Design review of an antibody Fv against a DUF2835 family protein

This site on a DUF2835 family protein from Alteromonadaceae poses a problem of mixed chemistry. A few hydrophobic side chains lie between an acidic stretch and a lysine-rich helix and loop, so a binder has to cover nonpolar surface while accommodating charges of both signs.

Target sequence: MSQTYFFSLDVSIQECEQLYTGLHHTVTATAHNGLRVQLPSANLRKFIKPNGIKGVFCMIVDSHNKIQSFQQVK

Starting Fv: VH: EVQLVESGGGLVQPGRSLRLSCTTSGFTSKIYFMSWFRQAPGKGLEWVGFIRVLDDVKTAEYAAFVKGRFTISRDDSRSIAYLQMTSLKPEDTAVYYCSRREISRAESIYWGQGTLVTVSS VL: DILMTQTPLSLSVTPGQPASISCKSSQSLLHSDGKTFLYWYLQKPGQSPQLLIYEVSNRASGVPERFSGSGSGTDFTLKIRRVEAEDVGVYYCMQSKDFPETFGQGTKVEIK

Predicted structure:
């Protein structure tokens, strides 16, 4: 049984640099339903723009908490 | 010393294609963006698109007016970024600039000298 | 898209006198991390744009101290304390808060 999460990100370009140079493999975000989720930093790379990461995202995880889908929807 | 040099501009007829090159040298960072901007004669500056180069991620985004006509790509082995333009229109007449922005420093924004594209019958 | 509006569009200045250029954005350029993504460029005649000021008020490397930037939110100002002949050209403000990145219309500065 899969679970779907929607969340907003507004990560500056300087914060995005830290994702590449830091030791952190995850980013914690608050979903629109109030739950805190951990996102692998690797899933965020393809969304980095010169202004950072900004948008609404949809993440689908399976019953073993494996990410099945990670997409920007807005 | 870092350098960006655009080339490939010229006079082309409407509906034709042209590929611009941006040759870079002196850069050491492997995480950066290459952007294209344009400036119509006597006008201001307009963003065309960028390609992100973030390790294994090398994907591009474009301004709405491009409507699928332009493609940004790069050749890492030669340190060249490309702007492939197709279905050119008279309103695409401009000096085209490549620009590089490094992710690591806020002031690390560099521009080439530009190359003129004239689209006319 | 964030609209950037510059005033004046043209400025004729006696050498040694101050110059001031206003830039207004249609939306706040302040990011939640506390930084404001507003930039100033100078395009000298026949040249490409060169970065003068990044993030509102920071001078880029090699930019003379006579240039200063200020402002917040949606209202920004570039000042040249004493204009020199080499300062002739078109000045642009630019925002990198949202895509597409957008520029003001430009302010042409001439020596009178």
């Amino acid at each position: 049984m899969s679970q779907t999460y929607f969340f907003s990100l507004d990560v500056s370009i300087q914060e995005c640099e830290q994702l590449y140079t830091g030791l952190h493999h995850t980013v914690t975000a608050t979903a629109h339903n109030g739950l805190r989720v951990q996102l692998p930093s690797a899933n965020l790379r393809k969304f980095i723009k010169p202004n950072g990461i900004k948008g609404v995202f949809c993440m689908i995880v399976d019953s073993h908490n494996k990410i099945q889908s990670f997409q920007q929807v807005k | 010393e870092v350098q960006l040099v655009e080339s490939g501009g010229g006079l082309v007829q409407p509906g034709r294609s042209l590929r611009l090159s941006c040759t870079t040298s002196g850069f050491t960072s492997k995480i950066y963006f290459m952007s294209w901007f344009r400036q119509a004669p006597g006008k201001g500056l307009e963003w065309v698109g960028f390609i992100r180069v973030l390790d294994d991620v090398k994907t591009a985004e474009y301004a709405a007016f491009v409507k699928g006509r332009f493609t940004i790509s790069r050749d890492d082995s030669r340190s060249i970024a490309y702007l492939q333009m197709t279905s050119l229109k008279p309103e695409d007449t401009a000096v085209y600039y490549c620009s590089r922005r490094e992710i690591s420093r806020a002031e690390s924004i560099y521009w080439g000298q530009g190359t003129l594209v004239t689209v006319s019958s | 898209d964030i609209l950037m509006t510059q005033t004046p569009l043209s400025l004729s200045v006696t050498p040694g006198q101050p110059a001031s250029i206003s830039c207004k954005s249609s939306q706040s350029l302040l990011h939640s991390d506390g930084k404001t993504f507003l930039y100033w460029y100078l395009q000298k005649p026949g040249q490409s744009p060169q970065l003068l000021i990044y993030e509102v008020s920071n001078r880029a490397s090699g930019v003379p101290e006579r240039f200063s930037g200020s402002g917040s939110g949606t209202d920004f100002t570039l000042k040249i304390r004493r204009v020199e002949a080499e300062d002739v050209g078109v000045y642009y403000c630019m925002q990198s808060k949202d895509f597409p990145e957008t520029f003001g219309q430009g302010t042409k500065v001439e020596i009178k």

All structures and outcomes here were model-based predictions, untested by experiment. HC and LC mark the binder's heavy and light chains, each numbered sequentially rather than by an antibody scheme; residues without either label belong to the target.

Candidate 1. Swapped into the starting design, LC Glu101→Tyr in CDR-L3 severely impaired predicted binding. The glutamate had only grazed Pro50, and the tyrosine variant could not be placed reliably on the target. So slight an original contact did not explain the loss.

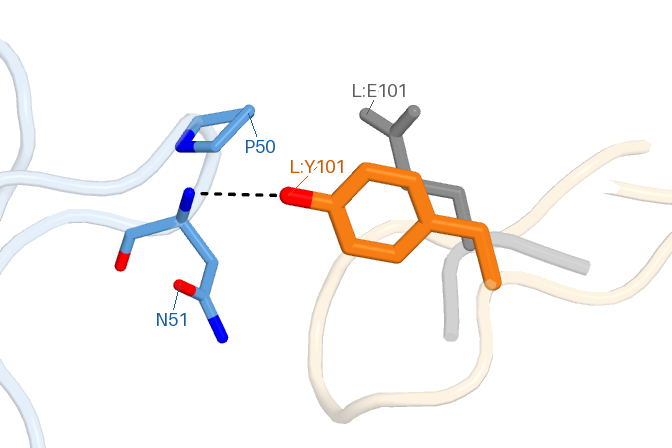
LC Glu101→Tyr near Pro50 and Asn51, with the old side chain gray, the new one orange and target residues blue. Here and below, any dashes link polar atoms that lie close in one sampled model; the text follows the consensus of the predictions, so the two can differ.

Candidate 2. Introducing HC Ile103→Leu in CDR-H3 left computed affinity about unchanged, and it was not kept. Leucine still lay against Ile13, Glu17 and Tyr20, giving up only Cys16. This helical face apparently accepted either branching of an aliphatic side chain.

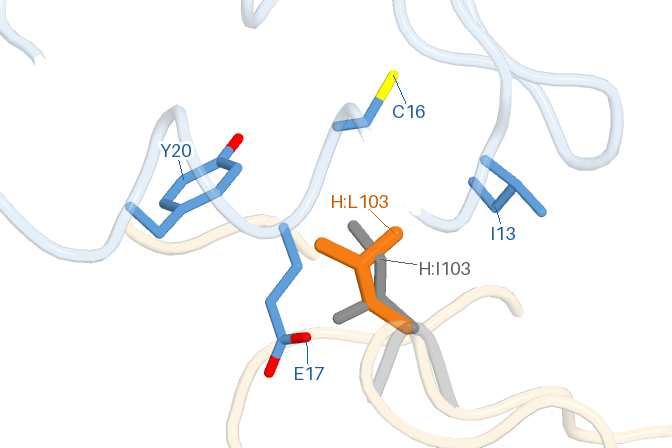
HC Ile103→Leu with Ile13, Cys16, Glu17 and Tyr20.

Candidate 3. With LC Ser96→Trp in CDR-L3, predicted affinity roughly matched that of the working design. The indole rested on Pro50 and Asn51, which serine had hardly reached. There seemed to be room for bulk but little reward for it, so serine stayed.

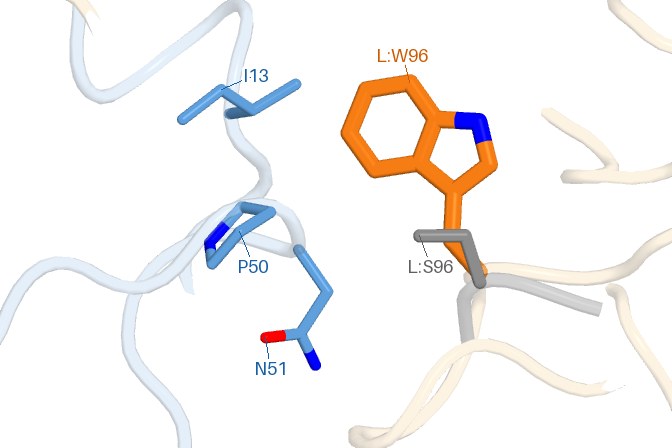
LC Ser96→Trp with Ile13, Pro50 and Asn51.

Candidate 4. Modeling suggested that, upon LC Phe37→Tyr in CDR-L1, the binder gained affinity, and this became the working design. The ring's contact moved from Ser12 to Gln14, while LC His31 lost touch with Val11. A hydroxyl may have suited this polar edge, although no new hydrogen bond appeared to account for the gain.

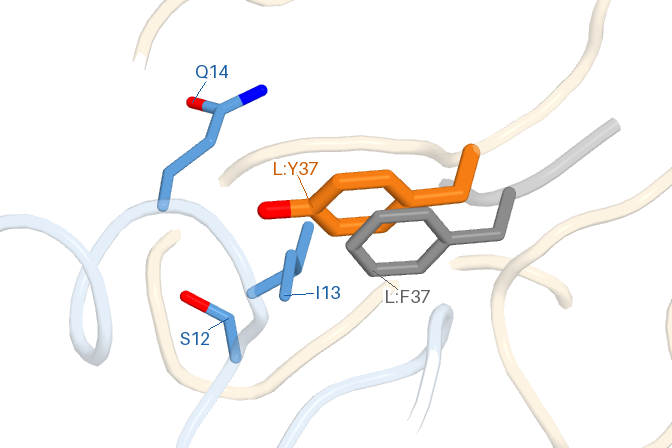
LC Phe37→Tyr with Ser12, Ile13 and Gln14.

Candidate 5. Together, HC Ile31→Val, HC Phe33→Asp, LC His31→Tyr and LC Phe99→Val likely disfavored complex formation strongly. No dependable binding arrangement emerged. HC Phe33 had covered Ile13, Ile48, Lys49 and Pro50, a largely nonpolar patch where a carboxylate would be costly to bury, and LC His31 had hydrogen-bonded to Asp10 and the Ser12 backbone. Either loss could have mattered, but neither was isolated.

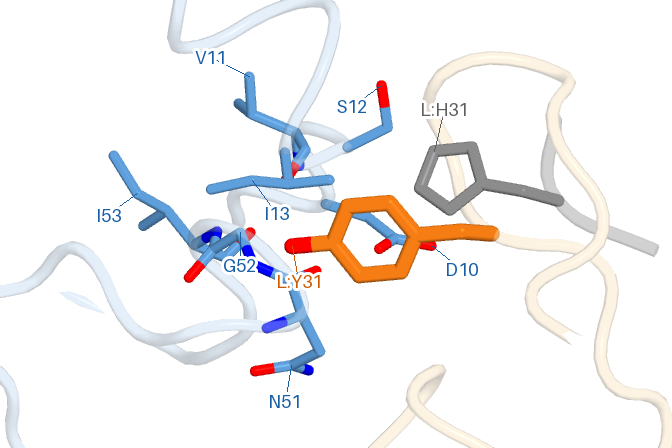
LC His31→Tyr, with the variant laid onto the earlier design's pose, near Asp10, Val11, Ser12, Ile13 and Asn51.

Candidate 6. Swapped into the working design, HC Ile31→Arg, HC Arg52→Tyr, HC Ile103→Val and LC Phe99→Tyr sharply weakened predicted binding. The model found no convincing position for the binder. HC Arg52 had hydrogen-bonded to the backbone of Lys46 and Ile48, an arrangement tyrosine could hardly reproduce. That was a plausible cause, though the other replacements also altered residues touching the target.

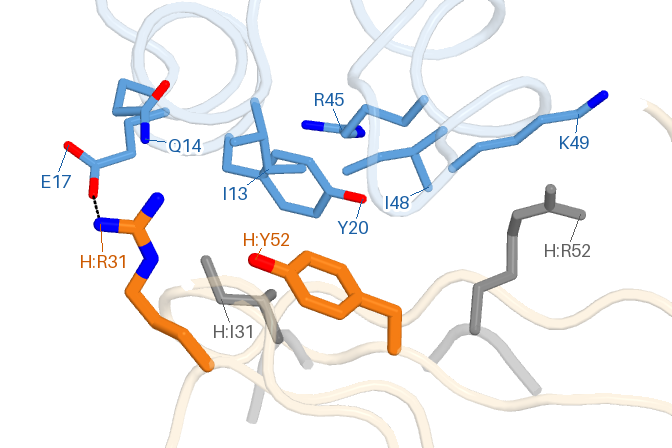
HC Arg52→Tyr and HC Ile31→Arg with Ile13, Glu17, Tyr20, Arg45, Ile48 and Lys49.

Candidate 7. Introducing HC Leu54→Lys, HC Val57→Leu, LC Ser96→Asp and LC Phe99→Tyr greatly decreased expected affinity, leaving the binding geometry unresolved. HC Leu54 had sat on Tyr20 and Ile48, and HC Val57 against Arg45 and Lys46. Putting lysine on hydrophobic surface near basic residues may have hurt, but blame could not be apportioned.

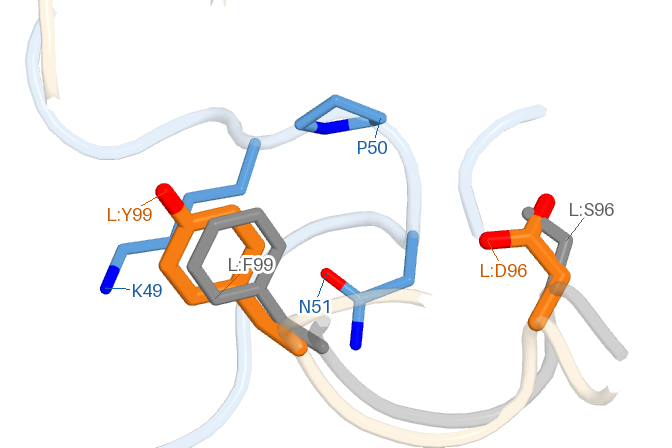
LC Phe99→Tyr and LC Ser96→Asp with Lys49, Pro50 and Asn51.

Candidate 8. With HC Ile31→Ala, HC Ile103→Leu, LC Lys97→Tyr and LC Phe99→Asp, predicted affinity increased, and all four were carried forward. LC Asp99 formed a salt bridge with Lys49, where phenylalanine had offered only packing on Lys49 and Pro50. LC Tyr97 made little contact but removed a positive charge beside Lys54. HC Ala31 still reached Tyr20, and HC Leu103 sat as in candidate 2. Elsewhere, HC Asp55 gained hydrogen bonds to Tyr20, LC Tyr37 shifted from Gln14 to Ser12, and LC Asp98 lost its salt bridge with Lys54. Better charge matching was a reasonable explanation, although no single replacement could be credited.

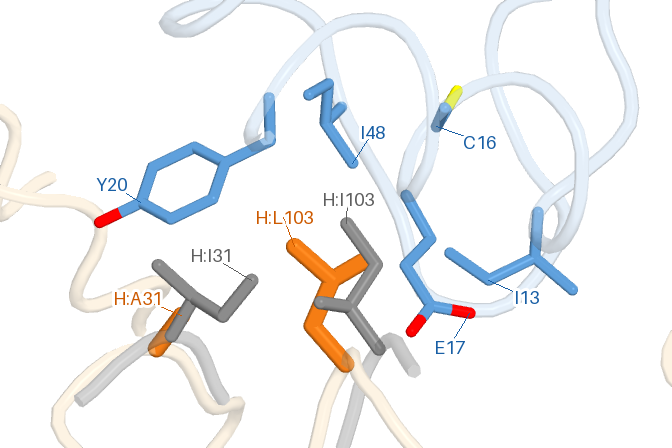
HC Ile103→Leu and HC Ile31→Ala with Ile13, Cys16, Glu17, Tyr20 and Ile48.

Candidate 9. Modeling suggested that, upon LC Glu101→Tyr in this new background, the binder roughly retained its affinity. Tyrosine lay on Pro50 and Asn51, and both it and LC Asp98 hydrogen-bonded to Asn51, while LC Tyr37 slipped off Ser12. The replacement was not adopted. Its contrast with candidate 1 suggested a dependence on surrounding binder residues, perhaps the altered CDR-L3.

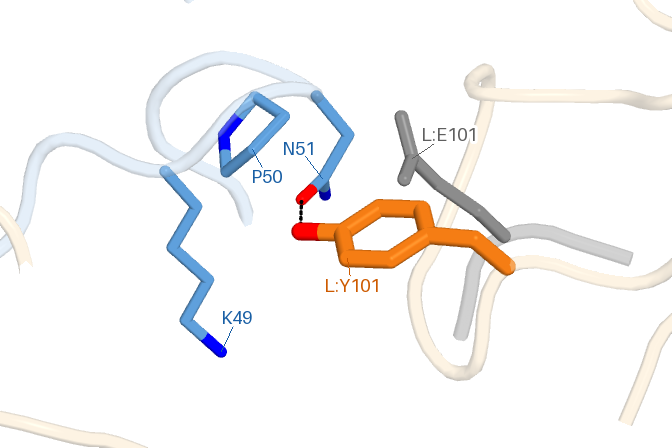
LC Glu101→Tyr with Lys49, Pro50 and Asn51.

Candidate 10. HC Leu103→Arg likely disfavored complex formation. Arginine made a salt bridge with Glu17 and stayed on Tyr20 but left Ile13. HC Tyr32 picked up contacts with all three, while HC Ala31 lost Tyr20, HC Leu54 lost Ile48 and HC Asp55 lost a backbone hydrogen bond to Tyr20. The ion pair apparently did not repay the disturbed hydrophobic packing, and leucine remained.

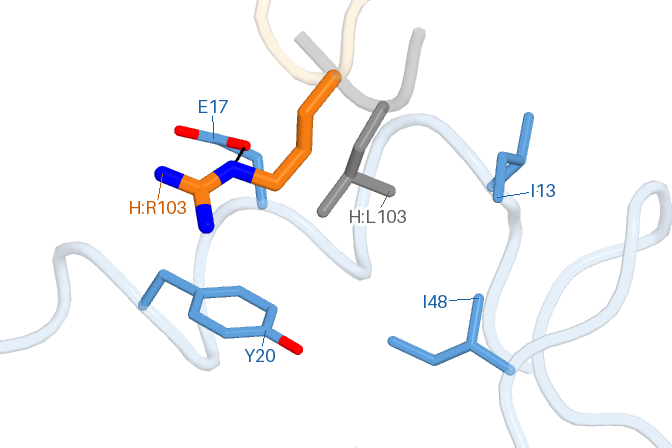
HC Leu103→Arg with Ile13, Glu17, Tyr20 and Ile48.

Candidate 11. Swapped into the working design, HC Ser104→Pro in CDR-H3 boosted predicted binding and was kept. Proline pressed against Glu17, which serine had merely brushed. In CDR-H2, HC Asp55 traded its Tyr20 contacts for Arg45, and HC Asp56 formed a salt bridge with that arginine; LC Glu101 also settled onto Pro50. Proline restricts the backbone, so the gain may have reflected loop shape as well as direct contact.

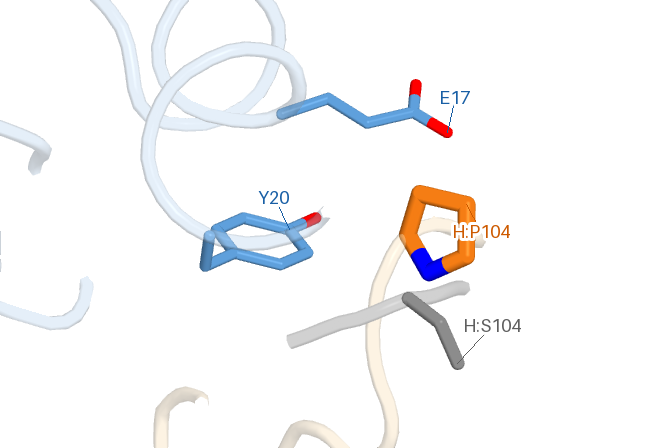
HC Ser104→Pro with Glu17 and Tyr20.

Candidate 12. Introducing HC Phe33→Tyr, HC Pro104→Ile, LC Asp33→Asn and LC Tyr37→Trp decreased computed affinity by a wide margin. No trustworthy complex was obtained. The set put a hydroxyl at the Ile13 and Ile48 patch, removed the proline on Glu17, neutralized the hydrogen-bond partner of Ser12 and enlarged a ring at the edge of the site. This candidate could not separate those effects.

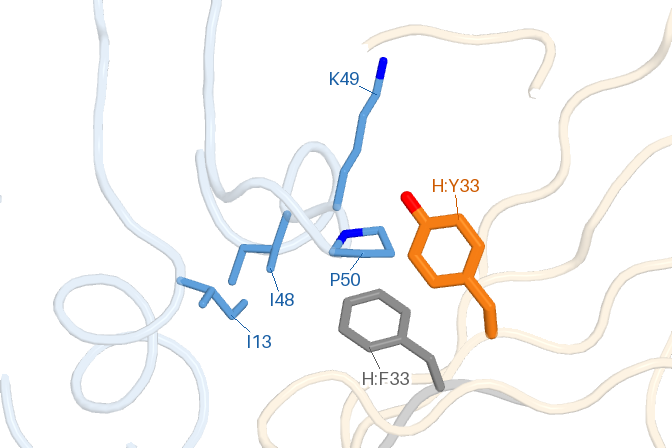
HC Phe33→Tyr with Ile13, Ile48, Lys49 and Pro50.

Candidate 13. With HC Leu54→Ser, HC Asp55→Ser, HC Leu103→Tyr and LC Asp99→Lys, predicted affinity fell far below that of the working design. The binder adopted a different pose. Neither serine held a steady contact, so the packing on Tyr20 and Ile48 and the HC Asp55 salt bridge with Arg45 were forfeited. HC Tyr103 left Ile13 and Tyr20, hydrogen-bonding to Glu17 and the Gln14 backbone and reaching Gln18 and Thr21. LC Lys99, now of the same charge as Lys49, lay at Ile13 and Pro50 instead. The new contacts apparently could not make up for the combined losses.

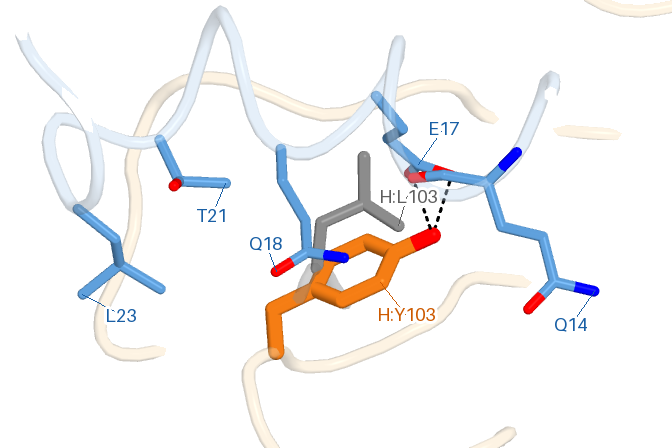
HC Leu103→Tyr, with the old binder laid onto the new pose, near Gln14, Glu17, Gln18, Thr21 and Leu23.

Candidate 14. Modeling suggested that, upon HC Phe33→Tyr alone in CDR-H1, the binder lost a great deal of affinity. Tyrosine hydrogen-bonded to the backbone of Ile48 and Lys49 but no longer touched Ile13. HC Arg52 also lost its packing on Lys46, and LC Asp98 its packing on Lys54. Accommodating the hydroxyl probably cost more than its bonds returned, and this replacement could have sufficed to explain candidate 12.

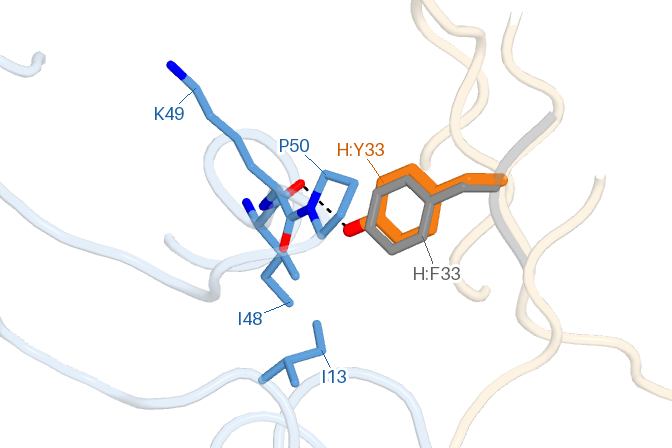
HC Phe33→Tyr with Ile13, Ile48, Lys49 and Pro50.

Candidate 15. HC Val57→Tyr in CDR-H2 likely disfavored complex formation. The ring kept valine's contact with Lys46 but not with Arg45. HC Asp55 also lost its packing on Arg45, and HC Asp56 its salt bridge, suggesting that the larger side chain disturbed the loop's fit around that arginine. Valine stayed.

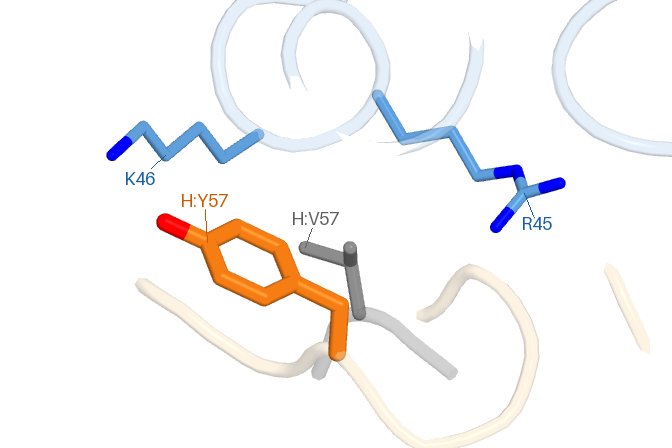
HC Val57→Tyr with Arg45 and Lys46.

Candidate 16. Swapped into the working design, LC Glu101→Tyr did not appreciably alter predicted binding and was not kept. As in candidate 9, tyrosine added Asn51 to the Pro50 contact, and both it and LC Asp98 hydrogen-bonded to Asn51. Such bonds may simply have replaced those made with water.

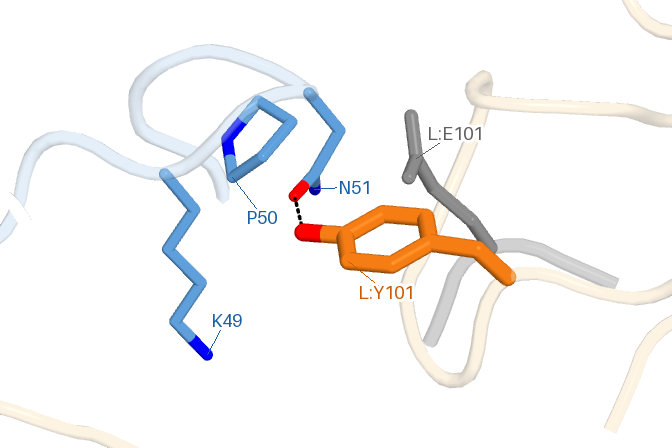
LC Glu101→Tyr with Lys49, Pro50 and Asn51.

The best design overall was candidate 11, which carried HC Ile31→Ala, Ile103→Leu and Ser104→Pro with LC Phe37→Tyr, Lys97→Tyr and Phe99→Asp. Its interface was modeled with confidence, and its predicted binding was far better than that of the start.

Final Fv: VH: EVQLVESGGGLVQPGRSLRLSCTTSGFTSKAYFMSWFRQAPGKGLEWVGFIRVLDDVKTAEYAAFVKGRFTISRDDSRSIAYLQMTSLKPEDTAVYYCSRRELPRAESIYWGQGTLVTVSS VL: DILMTQTPLSLSVTPGQPASISCKSSQSLLHSDGKTYLYWYLQKPGQSPQLLIYEVSNRASGVPERFSGSGSGTDFTLKIRRVEAEDVGVYYCMQSYDDPETFGQGTKVEIK

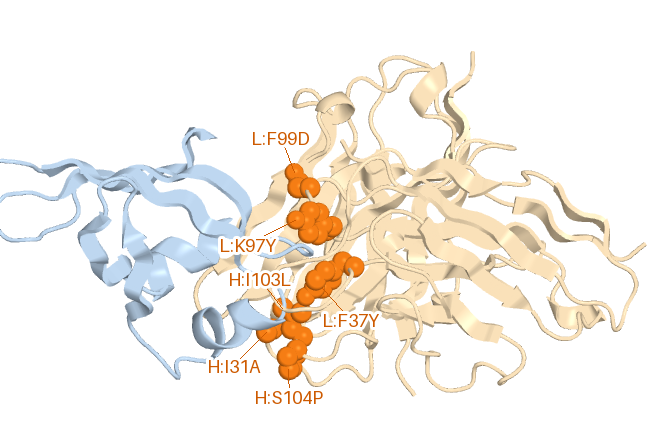
The whole final complex, with the target pale blue, the binder pale orange and side chains that differ from the start as orange spheres.

The predictions favored nonpolar cover for Ile13, Tyr20, Ile48 and Pro50: phenylalanine at HC 33, leucine or isoleucine at HC 103, and HC Phe50 and Leu54 alongside, though these last two were never varied alone. Alanine sufficed at HC 31, and proline at HC 104 and valine at HC 57 suited the neighboring helices.

Around that core, the favored design met basic residues with acids, HC Asp55 and Asp56 at Arg45 and HC Glu61 and LC Asp99 at Lys49, and placed neutral LC Tyr97 beside Lys54. It preserved hydrogen bonds from HC Arg52 to the Lys46 and Ile48 backbone, LC His31 to Asp10 and LC Asp33 to Ser12. Tyrosine was preferred at LC 37 despite only marginal final contact.

The predictions argued against tyrosine at HC 33, arginine at HC 103 and a bulky ring at HC 57, while larger aromatics at LC 96 or 101 brought no benefit. Above all, they disfavored buying a hydrogen bond or salt bridge at the expense of hydrophobic packing.